# Fitting a helical minibinder to a Mut7-C RNAse domain

A surface that mixes hydrophobic side chains with histidines, arginines and exposed backbone poses an awkward problem: a binder must cover the greasy parts without stranding polar groups away from water. The site considered here, on a Mut7-C RNAse domain-containing protein from Methanomicrobiales, presented that mixture to a 94-residue minibinder. All structures and binding effects described here were predicted by computation, and none is an experimental finding.

Target sequence: MPGSGTQSGGSAPPGKPGTNPGETRFIADRMLGTLTRYLRFMGYDTTSANGLDEGNKKEDTLLLDMAMQEHRLLLTRDAELARRGRVHAVYVMSEDVMEQVQQLIDAGLIMRRVTLSRCSLCNAVLREANTCEIGGADYAPKDWRNLHFFWCENCQKLYWNGSHGKQLEERILGNHEEQ

Starting binder sequence: MERLREIIRRYRRKLDRVLEKIERSEEEEIPALRREMFSLGFDMGDELMEEIPRSVRTREDALEAQRLLYAASIMMLRNSERFDEIVERKRREQ

Predicted complex (target, then binder):
């Protein structure tokens, strides 16, 4: 049986696990745009088929090749594509994004968490924002002293604790009641 | 359900052997070894899907079979990552 590093169950993590070598990476078909944003918000490296040419009948083969070459699990609502991909693809059964997230949690592919590590729009790794970036964002909260800010270099967009909305975070974490 | 686990263990051993081969390989052998690795993943998936109707009798069997399929997917991802790590390390050391 693979020593799966079923995360925290098997042993204490090494002292420098900044890169999570056991962390699952995904590529999602274009029908799963909302799930893609949720996975990124949960800290998972998730690329999307949205950049591929529409109408390309070889798109399915291209997606599967990309998944394999990039060490990603293909997520799709297309049952035939999932079947063709065998262990390299997952058929996402529900149309509801929270049921989709729950399917992946139940499968052991992701953990229930919220992070500020990846841009939900473009998948880029976020870095700490500097004072100019914080001050230049009109949409940033006025009282920023108690917040920690992150920046997407690609999208030129500021993120902070709660920037995606408290309700969204509570849905992901499984807490429906507000504090 | 033990038959499904046995399939996964057998393919893990086959995948480990591919990693041993890539450690000793020349640069021009890498594409063929990569294809061998992916073929093992497809073959494993085919064997698991063929065995599931024979092994699954209850709803709980079905849930466990699904968990095993996901474990196989994770195993392939980790093996593919390890494969490329070995290739990159060898290139740096040469």
């Amino acid at each position: 049986m693979p020593g799966s590093g079923t995360q925290s169950g098997g042993s204490a993590p090494p002292g420098k696990p900044g890169t999570n070598p056991g962390e699952t990476r995904f590529i999602a078909d274009r029908m799963l745009g909302t799930l893609t944003r949720y996975l990124r918000f949960m800290g998972y490296d998730t690329t999307s088929a949205n950049g591929l040419d529409e109408g390309n009948k070889k798109e399915d083969t291209l997606l599967l090749d990309m998944a394999m070459q990039e060490h990603r699990l293909l997520l799709t609502r297309d049952a035939e594509l999932a079947r063709r991909g065998r262990v390299h693809a997952v058929y996402v059964m529900s149309e509801d994004v929270m049921e989709q997230v729950q399917q992946l949690i139940d499968a052991g592919l992701i953990m229930r968490r919220v992070t500020l590590s990846r841009c939900s729009l473009c998948n880029a790794v976020l870095r700490e924002a500097n004072t100019c970036e914080i001050g230049g964002a009109d949409y940033a909260p006025k009282d920023w002293r108690n917040l920690h800010f992150f920046w997407c270099e690609n999208c030129q967009k500021l993120y902070w604790n709660g920037s995606h909305g408290k309700q969204l975070e509570e849905r992901i974490l499984g807490n429906h009641e507000e504090q | 359900m033990e038959r499904l686990r046995e399939i996964i263990r057998r393919y893990r051993r086959k995948l480990d052997r591919v990693l041993e081969k890539i450690e000793r390989s020349e640069e021009e052998e890498i594409p063929a070894l990569r294809r061998e690795m992916f073929s093992l993943g497809f073959d494993m998936g085919d064997e698991l899907m063929e065995e599931i109707p024979r092994s699954v009798r209850t709803r709980e069997d079905a849930l466990e079979a699904q968990r095993l399929l996901y474990a196989a997917s994770i195993m392939m991802l980790r093996n593919s990552e390890r494969f490329d790590e070995i290739v990159e390390r060898k290139r740096r050391e040469q």

The binder met the target with its second and third helices. Each candidate carried a single swap, made in the best design so far and compared with it.

## The contacts around target H71, G22 and M68

The first candidate carried E81->S in the binder's third helix, where the glutamate had rested against target H71. In the prediction, the swap appeared to impair binding severely. No reliable bound arrangement emerged, although serine may simply have been too short to reach the histidine.

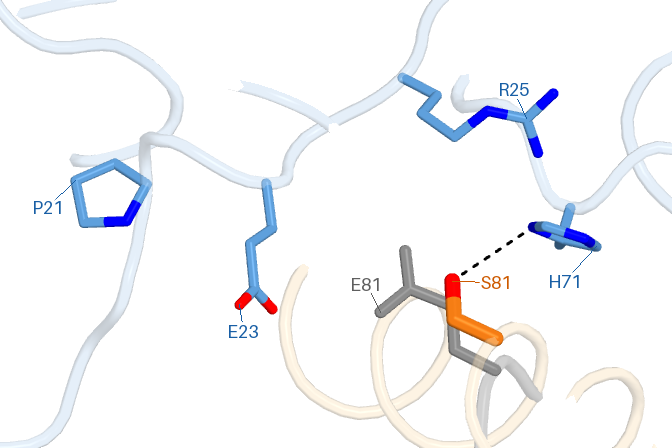
The E81->S swap near target R25 and H71, with the old side chain in gray, the new one in orange and target residues in blue. Throughout, dashed lines are the polar contacts of just the one model drawn; the discussion ignores those that don't recur across predictions.

Binder R78, about a turn earlier in the same helix, lay against target G22 and hydrogen-bonded to its backbone. With R78->N, the predicted grip on the target loosened greatly. The variant could not be placed with confidence. Asparagine can donate a hydrogen bond, but perhaps not across the distance that arginine spanned.

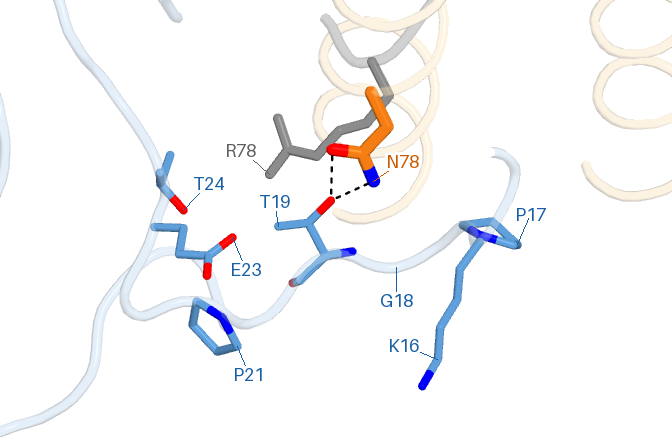
The R78->N swap, with target residues including P21, E23 and T24.

The swap R78->H put a ring in place of the same arginine and its contact with target G22. As a result, computed affinity decreased sharply, again without a dependable pose. Both replacements lacked the length and steady positive charge of arginine, and either property might have mattered.

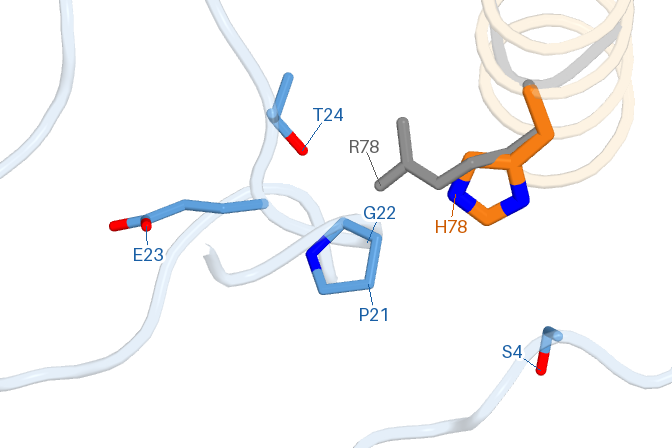
The R78->H variant laid onto the earlier design's pose, near target P21, G22 and E23.

On the second helix, F38->M replaced a binder phenylalanine that leaned on target M68. Carrying this swap, the binder was expected to attach far less firmly, and its position became uncertain. Since methionine is also hydrophobic, the loss suggested a need for the flat, rigid face of a ring.

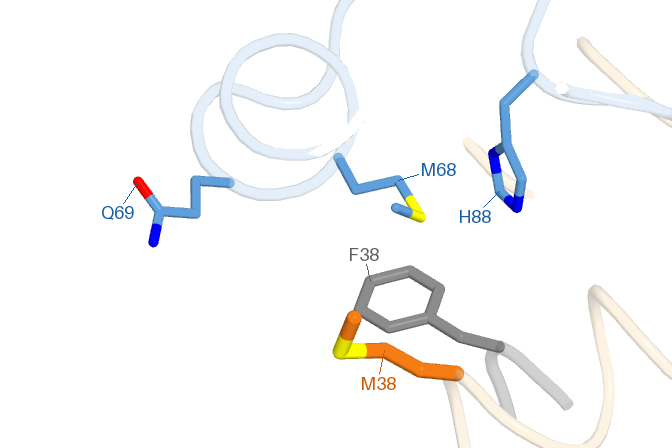
The F38->M swap beside target M68, Q69 and H88.

Back on the third helix, S80->E lengthened and charged a binder residue that had touched target H71 and hydrogen-bonded to it. The predicted verdict was an impaired binder, though by a smaller margin than the preceding candidates. No trustworthy pose was obtained; glutamate may have been too long for such a close contact.

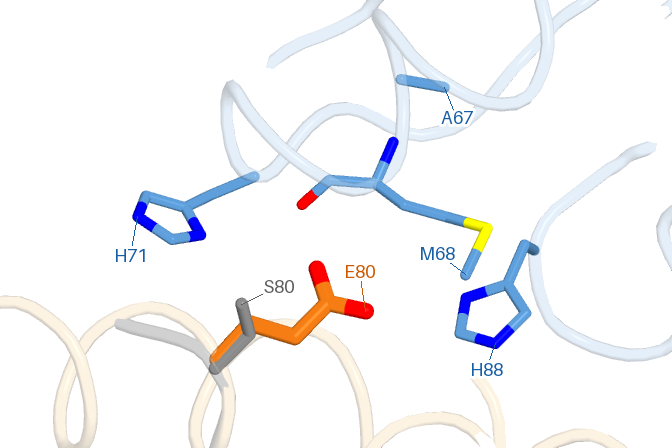
The S80->E variant overlaid on the earlier design's pose, with target M68, H71 and H88.

## The middle of the two binding helices

Binder A71, in the third helix, had no consistent contact with the target, and A71->E gave it a negative charge. It seemed from the model that this variant bound about as strongly as the best design so far. The glutamate found no steady partner either, which probably explained the tolerance. The swap was not kept.

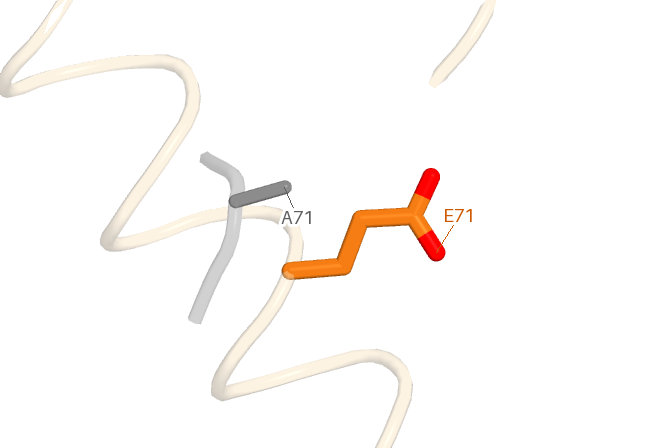
The A71->E swap, with no target residue near enough to be drawn.

The swap F42->E placed the same charge on the second helix, where the binder's phenylalanine had nestled among target M68, G85, R86 and H88. It appeared to weaken predicted binding drastically, leaving no convincing complex. A nearby arginine might seem to invite an acid, but any attraction probably could not repay the loss of a broad nonpolar surface.

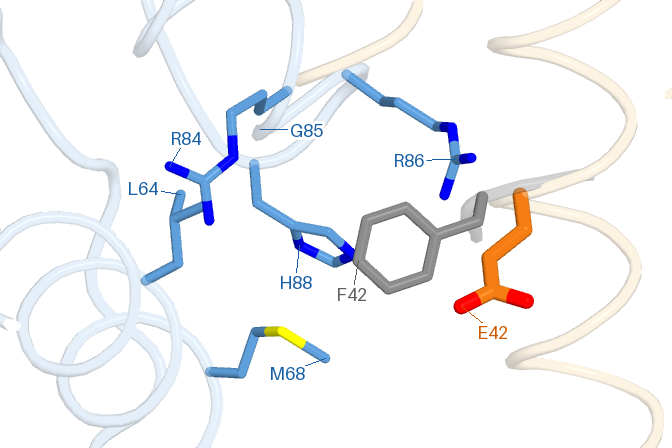
The F42->E swap among target M68, G85, R86 and H88.

Binder Y70, on the third helix, covered target V90 and A107 and hydrogen-bonded to Q103. The modelled grip of the Y70->L variant loosened markedly, and its placement was unresolved. Leucine preserved hydrophobic character but gave up reach, ring and hydroxyl together, so this candidate could not show which loss mattered.

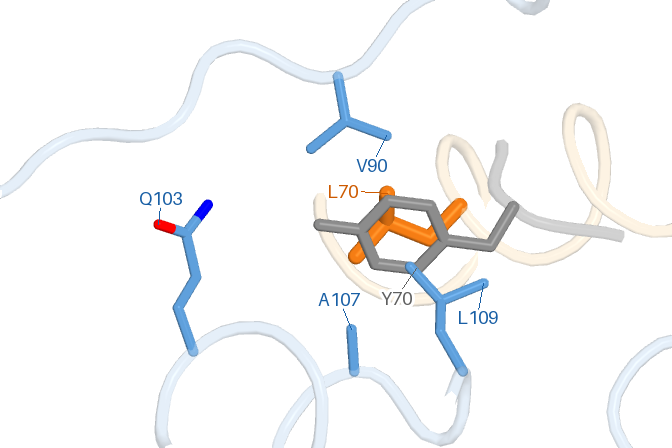
The Y70->L swap near target V90, Q103, A107 and L109.

## Target histidines H71 and H88, and the loop at L109

The swap E81->L revisited the binder glutamate that lay against target H71. As a result of the change, predicted affinity fell steeply, and no pose could be trusted. A small polar residue and a larger nonpolar one had now fared alike, suggesting that the carboxylate itself was useful. The starting binder remained the best design so far.

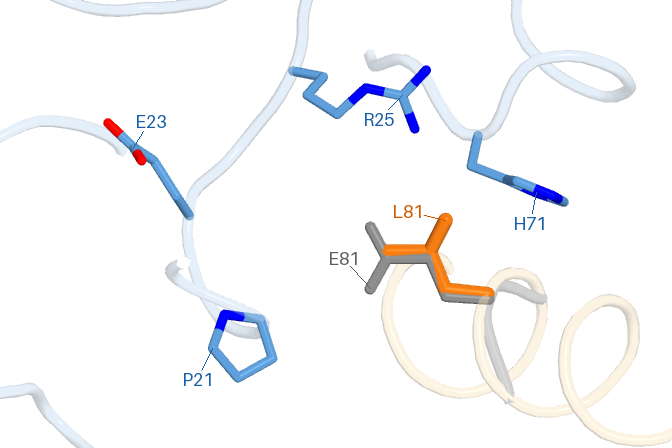
The E81->L variant laid onto the earlier design's pose, beside target R25 and H71.

Binder G41, in the second helix, only grazed target V87 and H88. Carrying G41->S, the binder was predicted to attach far more firmly. The serine settled against target H88 and formed a hydrogen bond with it. Elsewhere, binder F38 gained contact with target H88, and binder Y70 with target L109.

Serine plausibly filled a small gap while giving the histidine a polar partner. Replacing glycine, whose flexibility makes a helix costly to form, may also have helped. This candidate became the best design so far, and S41 was carried forward.

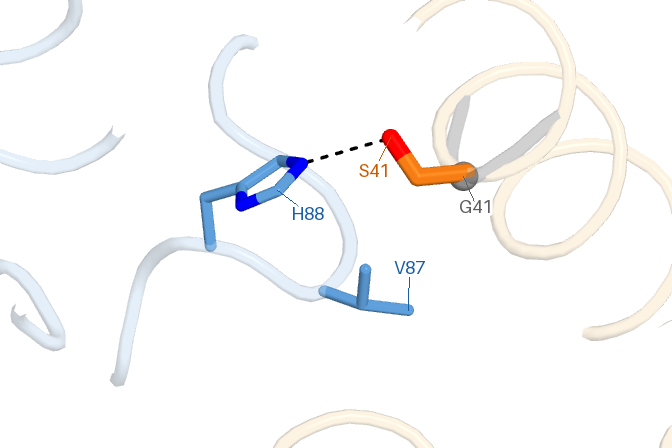
The G41->S swap beside target V87 and H88, with the old binder laid onto the new pose.

In the third helix, I74->Y exchanged a binder isoleucine that pressed against target L109 for an aromatic residue. The computed verdict was a badly impaired binder. With no reliable structure the cause remained uncertain, but tyrosine may have been too bulky for a place where two aliphatic side chains had met.

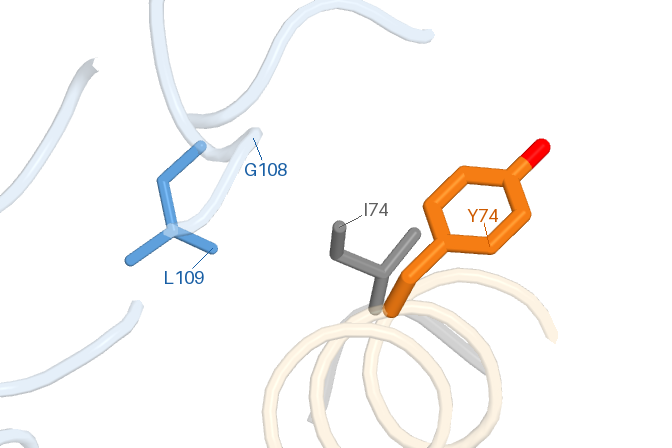
The I74->Y variant overlaid on the earlier design's pose, near target G108 and L109.

The next candidate, S80->Y, altered the binder serine that still hydrogen-bonded to target H71. It seemed to bind much less strongly than the best design so far in the prediction, which gave no well-defined pose. Tyrosine retained a hydroxyl but held it much farther from the helix. Together with the glutamate result, this suggested room for only a small side chain.

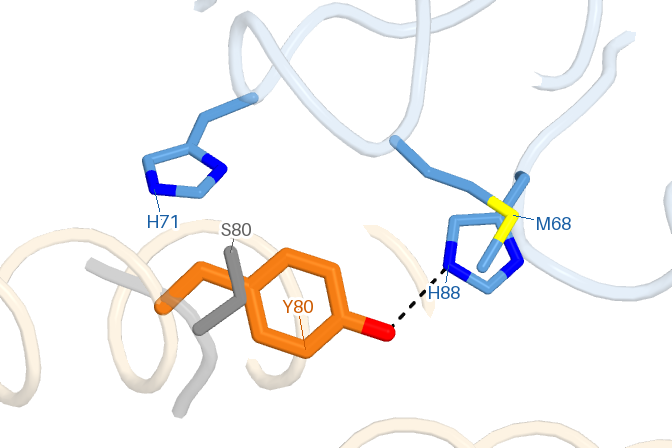
The S80->Y swap near target M68, H71 and H88.

## The target loop at R86 and V87 and its surroundings

Binder L69, on the third helix, made no lasting contact with the target. The swap L69->Y appeared to improve predicted binding. The tyrosine lay along target R86 and V87 and hydrogen-bonded to their backbone. The pose also shifted: binder Q66 came to touch target A107, while binder M76 parted from target V87.

The longer side chain probably reached a surface that leucine could not, although the shift may have contributed too. This candidate, with both S41 and Y69, became the best design so far.

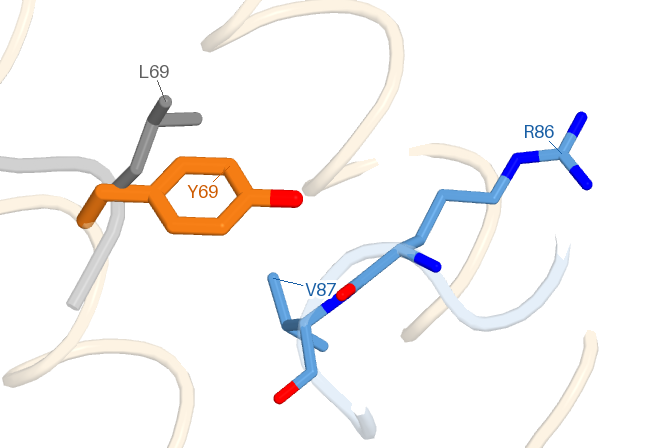
The L69->Y swap beside target R86 and V87.

The swap Y70->F removed the hydroxyl from the neighboring binder tyrosine, which now rested on target V90, A107 and L109 and no longer bonded to Q103. The predicted grip neither tightened nor loosened appreciably. Phenylalanine kept the same contacts. Set beside the earlier leucine result, this pointed to the ring as the useful feature. Y70 was retained.

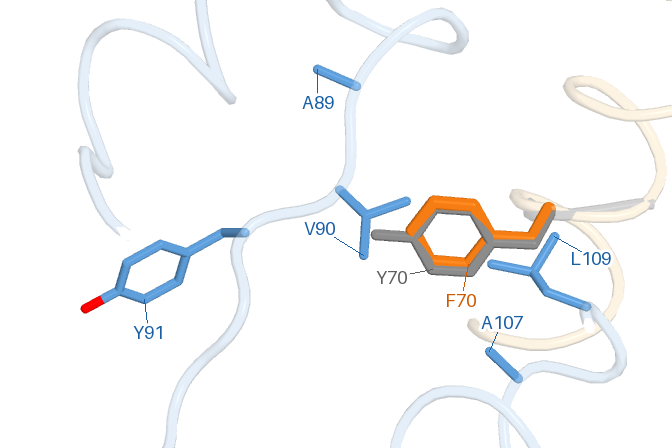
The Y70->F swap with target V90, A107 and L109.

On the second helix, F38->W enlarged the binder ring that sat against target M68 and H88. After this swap, computed affinity held roughly steady. Tryptophan touched the same residues, so the position seemed to favor an aromatic face over methionine without rewarding extra size. F38 stayed in the design.

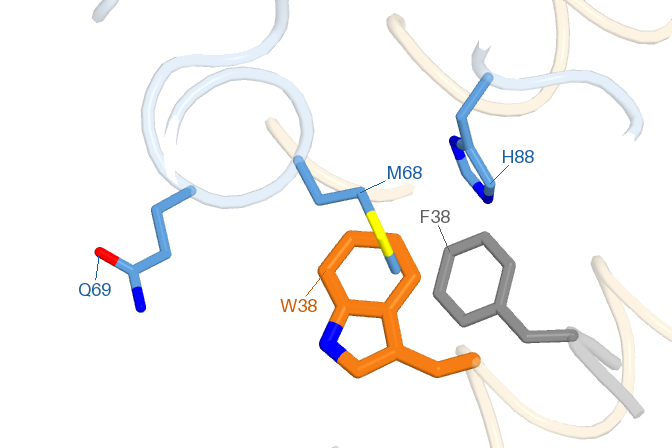
The F38->W swap beside target M68, Q69 and H88.

Binder R67, in the third helix, donated a hydrogen bond to the backbone of target D106. Carrying R67->K, the binder was expected to attach with about equal firmness. Lysine only brushed target D106 and A107, which implied that the lost bond had been worth little, perhaps because water could replace it. The arginine was left in place.

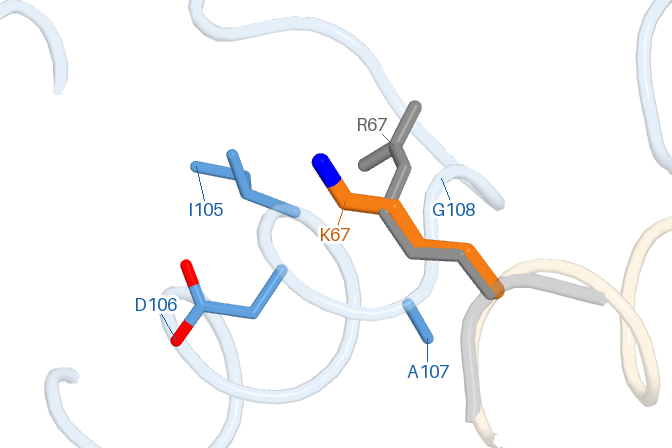
The R67->K swap near target D106 and A107.

The swap Y69->F took the hydroxyl from the binder tyrosine that lay along target R86 and V87 and bonded to their backbone. In the model, the variant seemed to bind about as strongly as the best design so far. Phenylalanine lost the hydrogen bonds but still covered both residues, so the advantage over leucine probably came mainly from ring packing. The swap was not adopted.

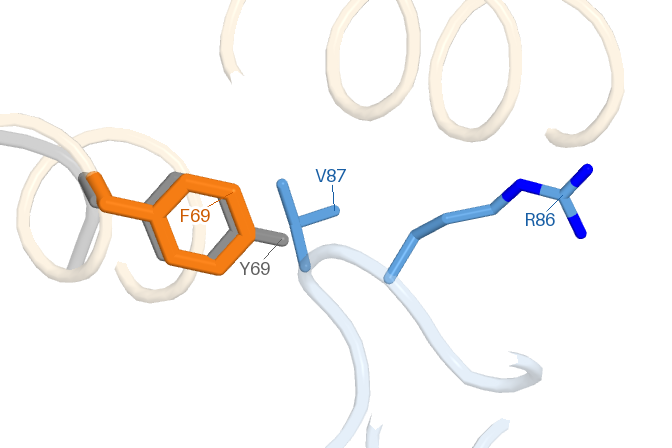
The Y69->F swap beside target R86 and V87.

## The interface as a whole

The best design overall combined G41->S and L69->Y, and it was predicted to bind far better than the start, with a confidently modelled interface.

Final binder sequence: MERLREIIRRYRRKLDRVLEKIERSEEEEIPALRREMFSLSFDMGDELMEEIPRSVRTREDALEAQRLYYAASIMMLRNSERFDEIVERKRREQ

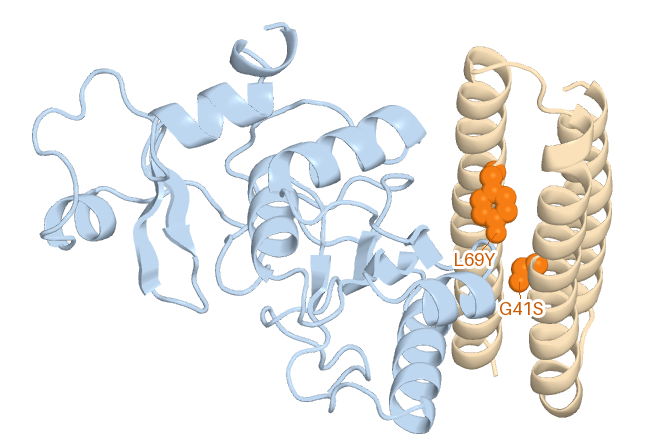
The final complex, with the target in pale blue, the binder in pale orange and the side chains from G41->S and L69->Y as orange spheres.

The predictions favored aromatic rings at binder positions 38 and 42, against target M68 and H88; at 69, along target R86 and V87; and at 70, over target V90, A107 and L109. Phenylalanine and tyrosine served about equally at 69 and 70, as did phenylalanine and tryptophan at 38. At binder position 74, isoleucine suited target L109 much better than tyrosine did.

Each target histidine was best matched, among the residues tried, by a small hydrogen-bonding partner: binder S41 for H88 and binder S80 for H71. Glutamate was favored at binder position 81, where it touched target H71 and, in the final model, formed a salt bridge with target R25. Arginine was favored at 78 in the starting binder, although the final contacts did not explain that preference. Binder D46, paired with target R86, and binder S73 and D84, bonded to the target's V87 backbone and H71 respectively, belonged to the interface but were never varied.

Binder positions 67 and 71 tolerated the swaps tried. The predictions argued against giving up the rings at 38, 42 or 70, enlarging 74 or 80, or trading the charged residues at 78 and 81 for shorter or neutral ones. They favored a binder that covered the target's nonpolar surfaces with rings and met its histidines with short polar side chains.